Exploring a minibinder against a Bacillales ester cyclase

The target is an ester cyclase from Bacillales, possibly a single domain of it.

Target sequence: MTSKERNNAEAVKAFIEDPANRELLERTEQFFAGQWTEAFADRRYAAEEILAQGDKAVARIAMTGTHAGAFAGIEATGRTIKGTQFREFRLEDGRILEHRGWFDTGLLLPQLQSRP

Starting minibinder: MVEIKVYRIANFGGEEGKKIKKGFVVIVRFPDQDAPQFVISDYKKVKKKLRKLAKKEGVKDIEEIIKLLEKEIEKALQ

Predicted complex (target, then binder):
């Protein structure tokens, strides 16, 4: 990994983990993102893996939240759950110019249905 | 020695009211490369993009790489 790619990965991590960017991370290519923000409180985002190559990067992002509203027919449970988002980035001179995200929703429902 | 990892994205859809599709994050490391390359798209497009990428990288066994991709996609769909 080049110095440029390392610097880009650090910029992506900083972007993801800055609370000021939370609303940007909640805008995704899917219809589902609104349901996430409506049903879960105390939402937090952390970079779990970042792959930088040239002027591009992809991140696997942990999304955590407290189940505080109805989701997929399940009333609030109060549980803290972990979801996953993938987001791709295009950078220029260490600055993020474009980014797009996708929620991977496949693991949310089992967490709400399992017993402690 | 091409390495492929695939993550599934449920509800890989476009605009609201459009048909929901499955999407995939495909991470590939070609021989002699320090960094992996990646593609994010639906099933049809990830195969097309990986073929293009493999051709650019001068890979002889492009169809073998596509077969490996299909295997990894099946794993991700479980």
């Amino acid at each position: 990994m080049t110095s440029k790619e390392r610097n880009n990965a650090e910029a992506v991590k900083a972007f993801i983990e800055d609370p000021a960017n939370r609303e940007l991370l909640e805008r995704t290519e899917q219809f589902f993102a609104g349901q996430w923000t409506e049903a879960f409180a105390d939402r937090r985002y952390a970079a779990e893996e970042i792959l930088a190559q040239g002027d591009k990067a992809v991140a696997r992002i942990a999304m955590t939240g407290t189940h505080a509203g109805a989701f997929a027919g399940i009333e609030a449970t109060g549980r803290t759950i972990k979801g996953t988002q993938f987001r791709e980035f295009r950078l220029e001179d260490g600055r993020i110019l474009e980014h797009r995200g996708w929620f991977d929703t496949g693991l949310l429902l089992p967490q709400l249905q399992s017993r402690p | 020695m091409v390495e492929i990892k695939v993550y599934r994205i449920a509800n890989f859809g476009g605009e609201e009211g459009k048909k929901i599709k499955k999407g995939f994050v495909v991470i590939v490391r070609f021989p002699d490369q320090d960094a992996p390359q990646f593609v994010i798209s639906d099933y049809k497009k990830v195969k097309k993009k990986l073929r293009k990428l493999a051709k650019k990288e001068g890979v002889k066994d492009i169809e073998e790489i596509i077969k490996l991709l299909e295997k990894e996609i099946e794993k991700a769909l479980q």

Every structure and binding outcome here is a computed prediction, with no measurement behind it.

1. Q: The binder's proline 36 sits in a loop against the target's Leu51. What happens on changing proline 36 to glycine? A: The mutant is predicted to bind more weakly than the starting design, and it has no reliable placement on the target. Glycine probably costs both a nonpolar contact and the stiffness that proline gives a loop.

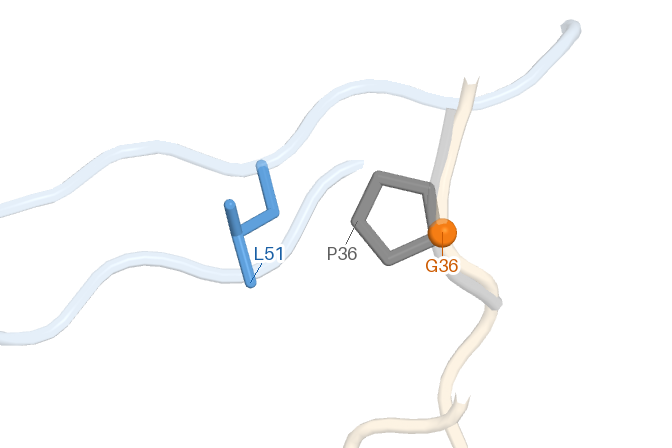
Proline 36 to glycine near target Leu51, laid onto the earlier pose, with the old side chain gray, the new one orange and target residues blue. The close-ups each come from a single predicted structure, whose polar contacts are dashed; a bond that most other predictions lack is treated as absent in the text.

2. Q: What about glycine 14 to tyrosine, lysine 18 to tyrosine and phenylalanine 38 to tyrosine? Gly14 grazes the target's Glu29, Lys18 makes no lasting contact, and Phe38, in the binder's third strand, lies on target Lys56, Ala57 and Val58. A: Predicted affinity rises, making this the best design so far. Tyr38 packs against target Leu51, Gln53, Ala57 and Val58, hydrogen bonds to the Ala57 backbone, and uses its own backbone to bond to Gln53. The other new tyrosines find no steady partner, while binder Glu16 and Gln37 lose their packing. The added hydroxyl at 38 is a plausible cause, though it is not tested alone.

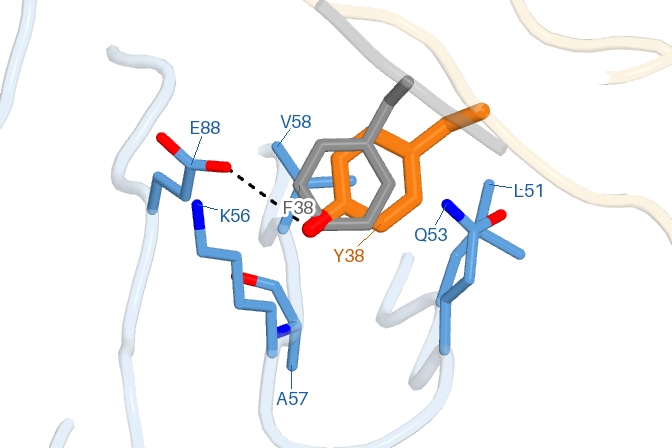
Phenylalanine 38 to tyrosine, with target Leu51, Gln53, Lys56, Ala57, Val58 and Glu88.

3. Q: In the binder's first strand, Phe12 rests on the target's Trp102. What does phenylalanine 12 to valine do? A: Predicted affinity stays about level, so the replacement is not kept. The binder shifts, and Val12 meets target Gln30 and Phe32 instead. These contacts may make up for the lost ring.

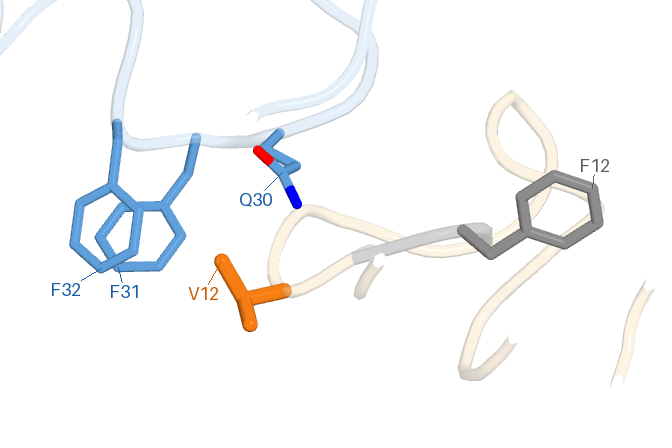
Phenylalanine 12 to valine, with the old binder laid onto the new pose beside target Gln30, Phe31 and Phe32.

4. Q: The binder's Leu53, in its first helix, has no regular contact with the target. How does leucine 53 to tyrosine fare? A: It is expected to be a much weaker binder, with no dependable pose. Interface contacts don't explain this; the larger ring may disturb the binder's own fold.

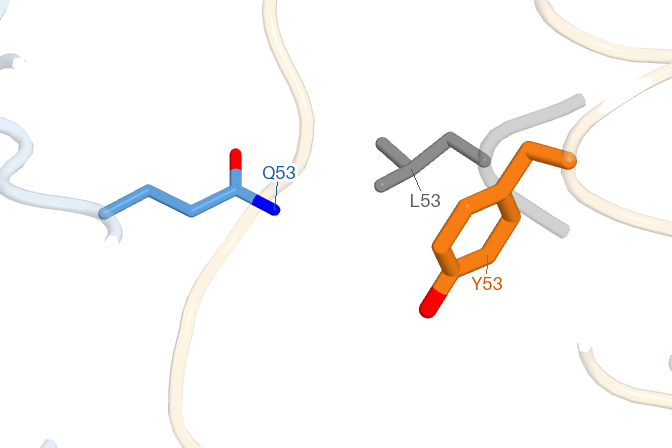
Binder leucine 53 to tyrosine, with target Gln53.

5. Q: What follows from phenylalanine 12 to leucine, tyrosine 14 to leucine and valine 25 to tryptophan? Phe12 touches target Trp102, Tyr14 has no steady partner, and Val25, in the second strand, touches target Phe86. A: Predicted affinity falls sharply, and the binder's position becomes uncertain. Since position 12 tolerates valine, crowding by the bulky Trp25 is a reasonable but unproven suspect.

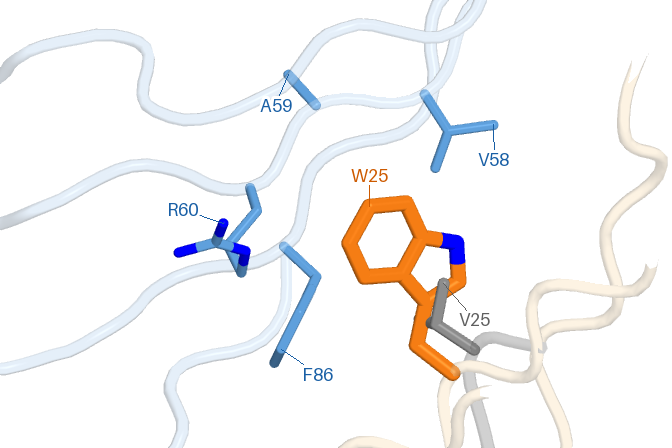
Valine 25 to tryptophan, with target Val58, Ala59, Arg60 and Phe86.

6. Q: How about valine 25 to leucine, alanine 35 to aspartate and tyrosine 38 to phenylalanine? Val25 meets target Phe86, Ala35 is in a loop without steady contacts, and Tyr38 lies across the target's strands from Leu51 to Val58. A: The combination is predicted to impair binding severely. No convincing complex emerges. Losing the hydroxyl's bond to target Ala57 may contribute, but the starting design docks with Phe38, so the other replacements probably matter too.

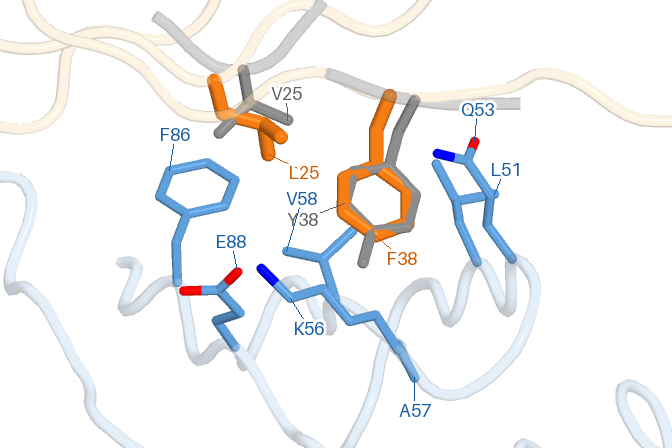
Tyrosine 38 to phenylalanine and valine 25 to leucine, with target Leu51, Gln53, Ala57, Val58 and Phe86.

7. Q: Suppose valine 25 to leucine and tyrosine 38 to phenylalanine come with tyrosine 14 to glycine. Val25 and Tyr38 contact target Phe86 and the Leu51 to Val58 patch, respectively, while Tyr14 has no lasting partner. A: This mutant is predicted to bind far more weakly and cannot be placed with confidence. It differs from the starting design only by Tyr18 and Leu25, which suggests that leucine, longer and differently branched than valine, may fit poorly here.

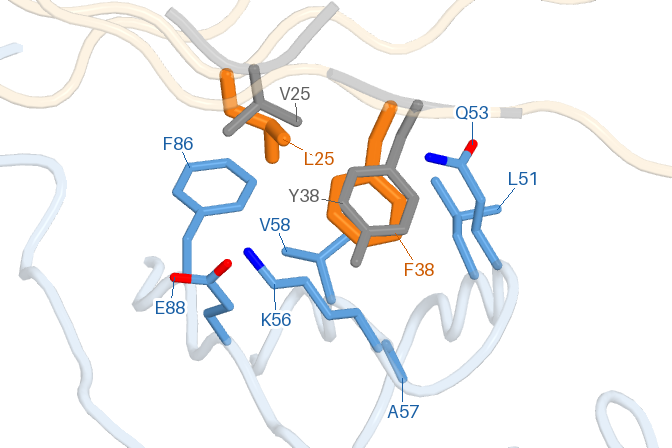
Tyrosine 38 to phenylalanine and valine 25 to leucine, with target Lys56, Ala57, Val58, Phe86 and Glu88.

8. Q: What comes of phenylalanine 12 to glutamate, glutamine 37 to tyrosine and tyrosine 38 to phenylalanine? Phe12 contacts target Trp102, Gln37 brushes target Leu51 and Gln53, and Tyr38 bonds to target Gln53 and Ala57. A: The set is expected to reduce affinity greatly, and the pose is unresolved. A charge beside a tryptophan could be costly, as could reshaping the third strand's surface; these effects can't be separated.

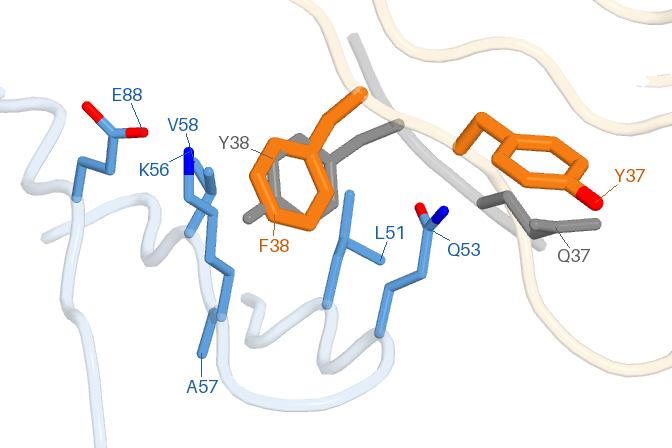
Tyrosine 38 to phenylalanine and glutamine 37 to tyrosine, with target Leu51, Gln53, Ala57 and Val58.

9. Q: And phenylalanine 12 to leucine, tyrosine 38 to phenylalanine and lysine 71 to glutamate? The aromatic residues touch target Trp102 and the patch around Ala57, respectively; Lys71, in the second helix, has no steady target contact. A: Predicted affinity falls steeply, with no trustworthy pose. Val25 is intact this time, so losing the Tyr38 hydroxyl is again a candidate, alongside the smaller side chain at 12 and the reversed charge.

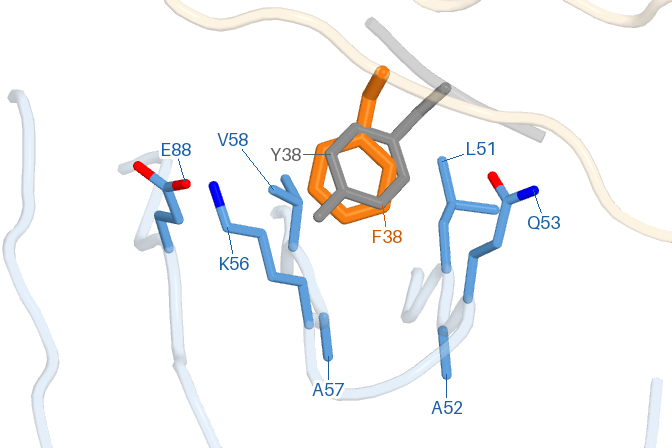
Tyrosine 38 to phenylalanine, with target Leu51, Ala52, Gln53, Ala57 and Val58.

10. Q: What is the effect of tyrosine 7 to leucine, alanine 35 to lysine and tyrosine 38 to histidine? Tyr7, in the first strand, rests on target Arg60 and Phe86, Ala35 has no regular partner, and Tyr38 covers target Leu51 and Val58. A: A much weaker binder is expected, and its placement is unclear. Both tyrosines give way to smaller side chains, which probably cover the target's strands less well.

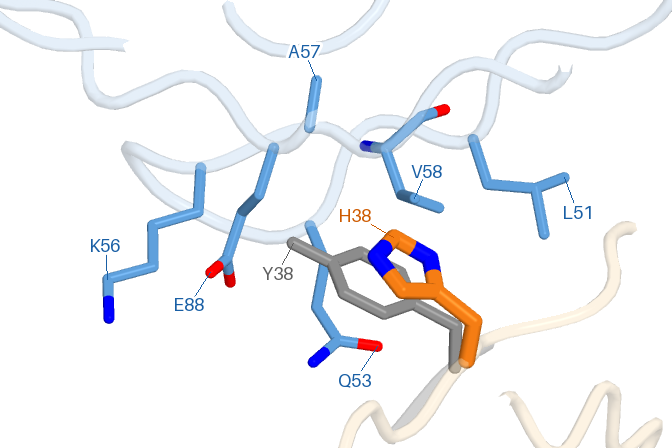
Tyrosine 38 to histidine, laid onto the earlier pose, with target Leu51, Gln53, Ala57, Val58 and Glu88.

11. Q: Binder Ile9, Val25 and Tyr38 lie against target Trp102, Phe86 and the Ala57 region, respectively. What if we change isoleucine 9 to serine, valine 25 to leucine and tyrosine 38 to phenylalanine? A: The mutant is predicted to bind much more weakly and lacks a well-defined pose. Serine removes nonpolar bulk beside Trp102, but the other two replacements already appear in large predicted losses, so its share is unknown.

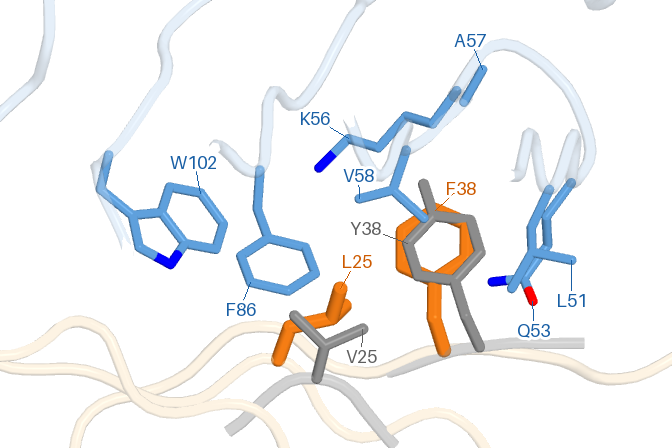
Tyrosine 38 to phenylalanine and valine 25 to leucine, with target Leu51, Val58, Phe86 and Trp102.

12. Q: The binder's Gln37 only skims the target's Leu51 and Gln53. What does glutamine 37 to arginine do? A: It is predicted to improve binding greatly, and this becomes the best design so far. Arg37 packs against target Gln53. Its longer side chain probably makes a fuller contact there, although that seems a modest explanation for so large a gain.

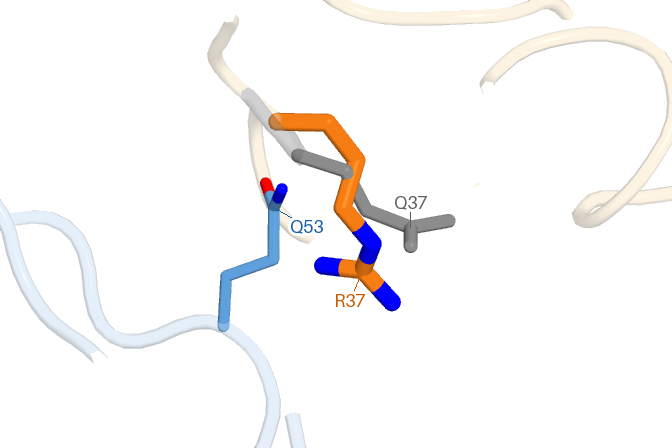
Glutamine 37 to arginine, with target Gln53.

13. Q: In the first strand, Arg8 lightly touches target Asp104 and Gly106. How does arginine 8 to glutamine compare? A: Predicted affinity is essentially unchanged, and Arg8 stays. Glutamine brushes the same residues, suggesting that the positive charge contributes little in this pose.

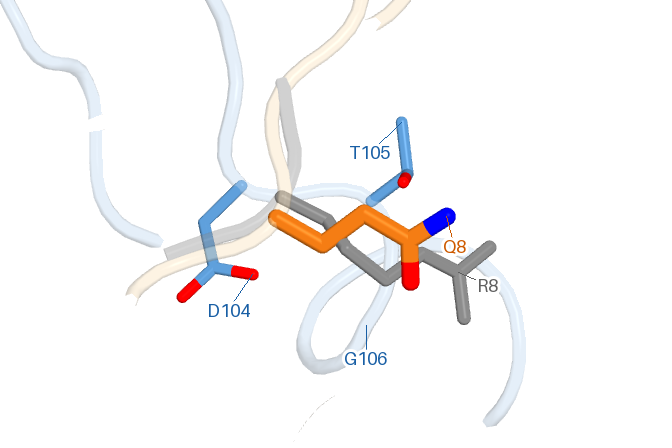
Arginine 8 to glutamine, with target Asp104, Thr105 and Gly106.

14. Q: What about glutamate 15 to serine, isoleucine 27 to alanine and tyrosine 38 to tryptophan? Glu15 has no steady partner, Ile27 leans on target Leu51, and Tyr38, still packed on the target's strands, now hydrogen bonds to target Glu88. A: Together they are expected to reduce affinity sharply, leaving the docking uncertain. Alanine may uncover Leu51, while tryptophan adds bulk and lacks the hydroxyl that likely reaches Glu88.

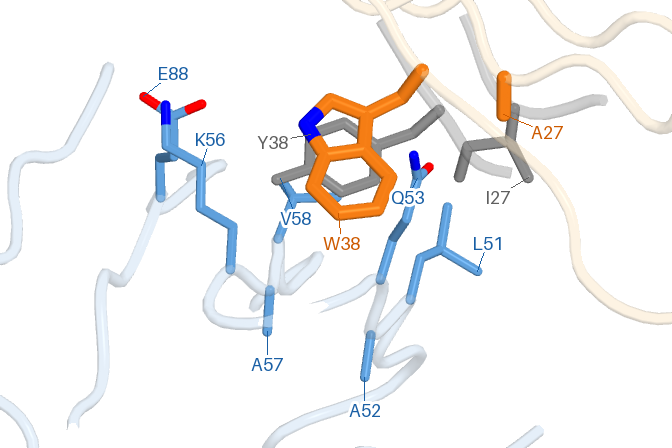
Tyrosine 38 to tryptophan and isoleucine 27 to alanine, with target Leu51, Gln53, Val58 and Glu88.

15. Q: How do glutamate 15 to aspartate, arginine 37 to alanine and isoleucine 40 to phenylalanine fare? Glu15 makes no lasting contact, Arg37 meets target Gln53, and Ile40 sits against target Val58, Glu88 and Trp102. A: Predicted affinity falls a long way, and no credible pose remains. Removing the arginine probably undoes its benefit, and a ring at 40 may also crowd the site.

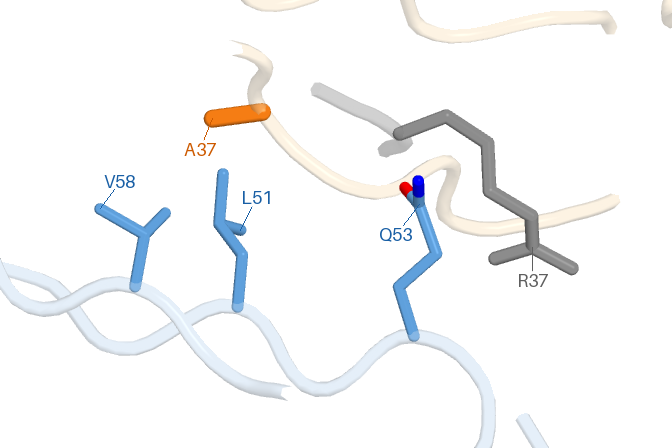
Arginine 37 to alanine, laid onto the earlier pose, with target Leu51, Gln53 and Val58.

16. Q: Binder Ile9 packs against the target's Trp102. What happens with isoleucine 9 to threonine alone? A: This is expected to be a far weaker binder. Thr9 still touches Trp102, so the pairing itself doesn't explain the loss. Threonine is branched like isoleucine but smaller and more polar, which suggests that this spot needs nonpolar bulk.

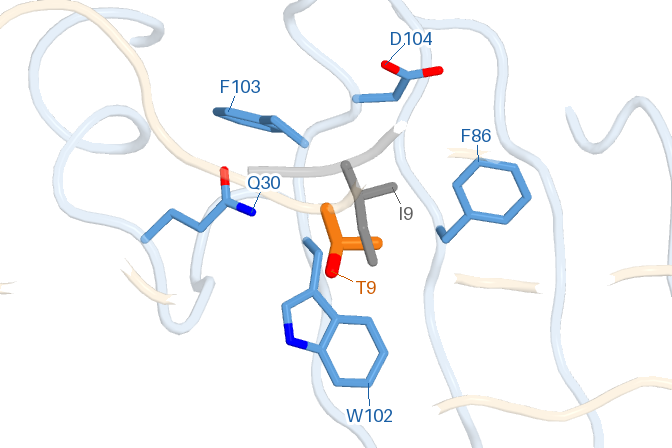
Isoleucine 9 to threonine, with target Gln30, Phe86, Trp102, Phe103 and Asp104.

17. Q: What results from asparagine 11 to glutamine, glycine 13 to isoleucine and arginine 37 to glutamine? Asn11 rests on target Gln30, Gly13 has no regular contact, and Arg37 lies on target Gln53. A: The mutant is predicted to bind far more weakly. Only glancing contacts remain at these positions: Gln11 with target Thr105, Ile13 with target Gln30 and Phe31, and Gln37 with target Gln53. Reversing the replacement from mutant 12 could account for much of the loss.

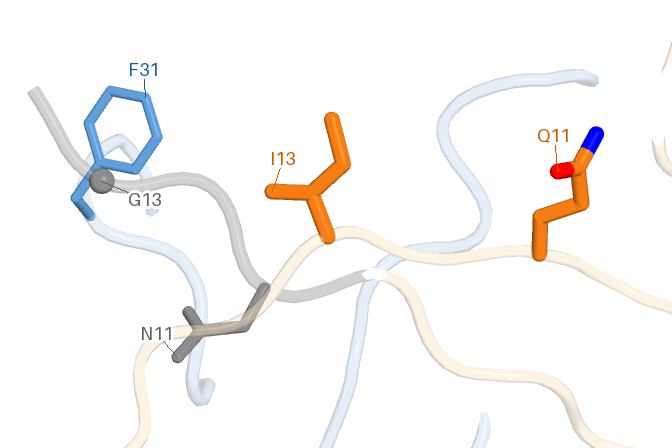
Asparagine 11 to glutamine and glycine 13 to isoleucine, with the old binder laid onto the new pose beside target Phe31.

18. Q: What about arginine 8 to glutamine, tyrosine 14 to glycine and glutamine 33 to isoleucine? Arg8 skims target Asp104 and Gly106, Tyr14 now rests on target Gln35, and Gln33, in a loop, has no steady partner. A: The mutant is predicted to bind more tightly and becomes the best design so far. The pose shifts: the Gln8 backbone hydrogen bonds to target Thr105, Gly14 grazes target Arg27, and Ile33 finds no lasting contact. Binder Phe12 gains packing on target Thr28, Trp36 and Met63, while binder Tyr7, Asn11 and Tyr38 let go of target Arg60, Gln30 and Leu51, respectively. Gln8 alone makes no predicted difference, so perhaps the flexible glycine helps the first strand settle, but no single replacement can be credited.

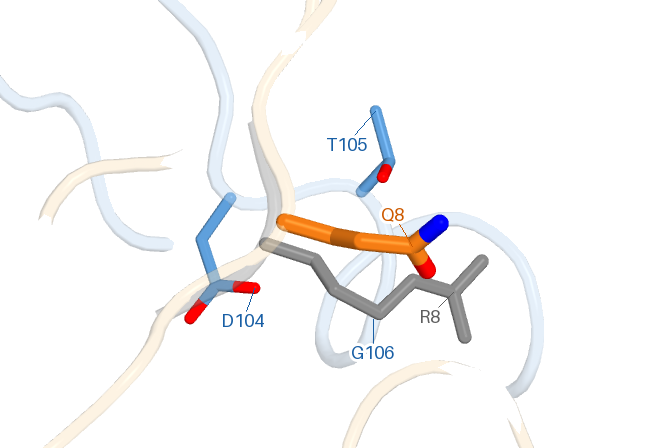
Arginine 8 to glutamine, with target Asp104, Thr105 and Gly106.

19. Q: Binder Ile9 now nestles against target Phe86, Trp102 and Phe103. What does isoleucine 9 to lysine do? A: It is predicted to impair binding heavily, and the complex has no reliable arrangement. Lysine is long but charged, and probably suits this aromatic patch poorly. That agrees with the serine and threonine mutants.

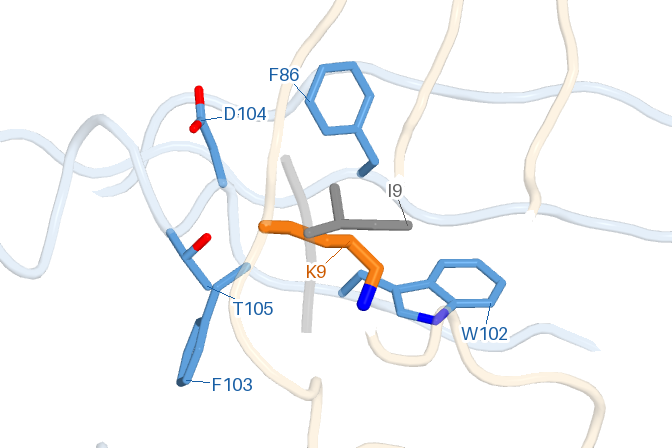
Isoleucine 9 to lysine, laid onto the earlier pose, with target Phe86, Trp102, Phe103, Asp104 and Thr105.

The best design overall is mutant 18, which has a confidently modelled interface and is predicted to bind far more tightly than the start. It carries arginine 8 to glutamine, lysine 18 to tyrosine, glutamine 33 to isoleucine, glutamine 37 to arginine and phenylalanine 38 to tyrosine, with position 14 back to glycine.

Final sequence: MVEIKVYQIANFGGEEGYKIKKGFVVIVRFPDIDAPRYVISDYKKVKKKLRKLAKKEGVKDIEEIIKLLEKEIEKALQ

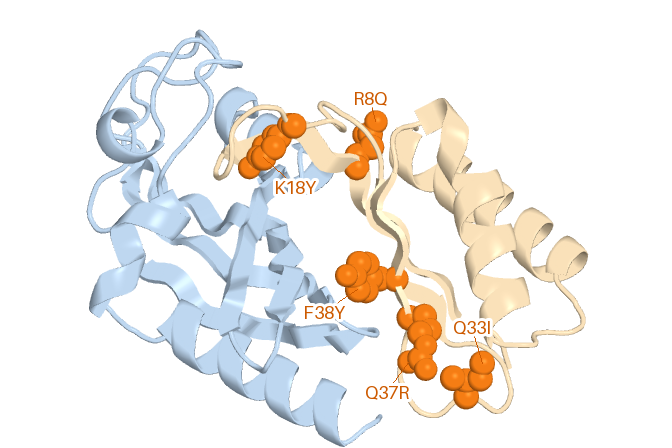
The final complex, with the target pale blue, the binder pale orange and the side chains that differ from the start as orange spheres.

For this target, the predictions favor nonpolar cover for its aromatic residues. The clearest case is isoleucine at binder position 9, against target Phe86, Trp102 and Phe103. Binder Tyr7 and Val25 also cover Phe86, and binder Ile40 meets Trp102. In the final pose, binder Phe12 fits among target Trp36, Met63, Trp102 and Phe103, although valine is tolerated in an earlier pose. Backbone hydrogen bonds join binder positions 8, 10 and 12 to target Thr105, Phe103 and Gly101, and binder Tyr18 packs on target Arg100.

Along the target's neighboring strands, the predictions favor arginine at binder position 37, against Gln53, and tyrosine at 38, packing on Ala57 and Val58 and bonding to Glu88. Binder Pro36 and Ile27 cover target Leu51.

They argue against polar or charged side chains at binder position 9, glycine at 36, a return to glutamine at 37 and tyrosine at 53. Enlarging Val25 or replacing Tyr38 also looks risky, though those changes are only tested alongside others.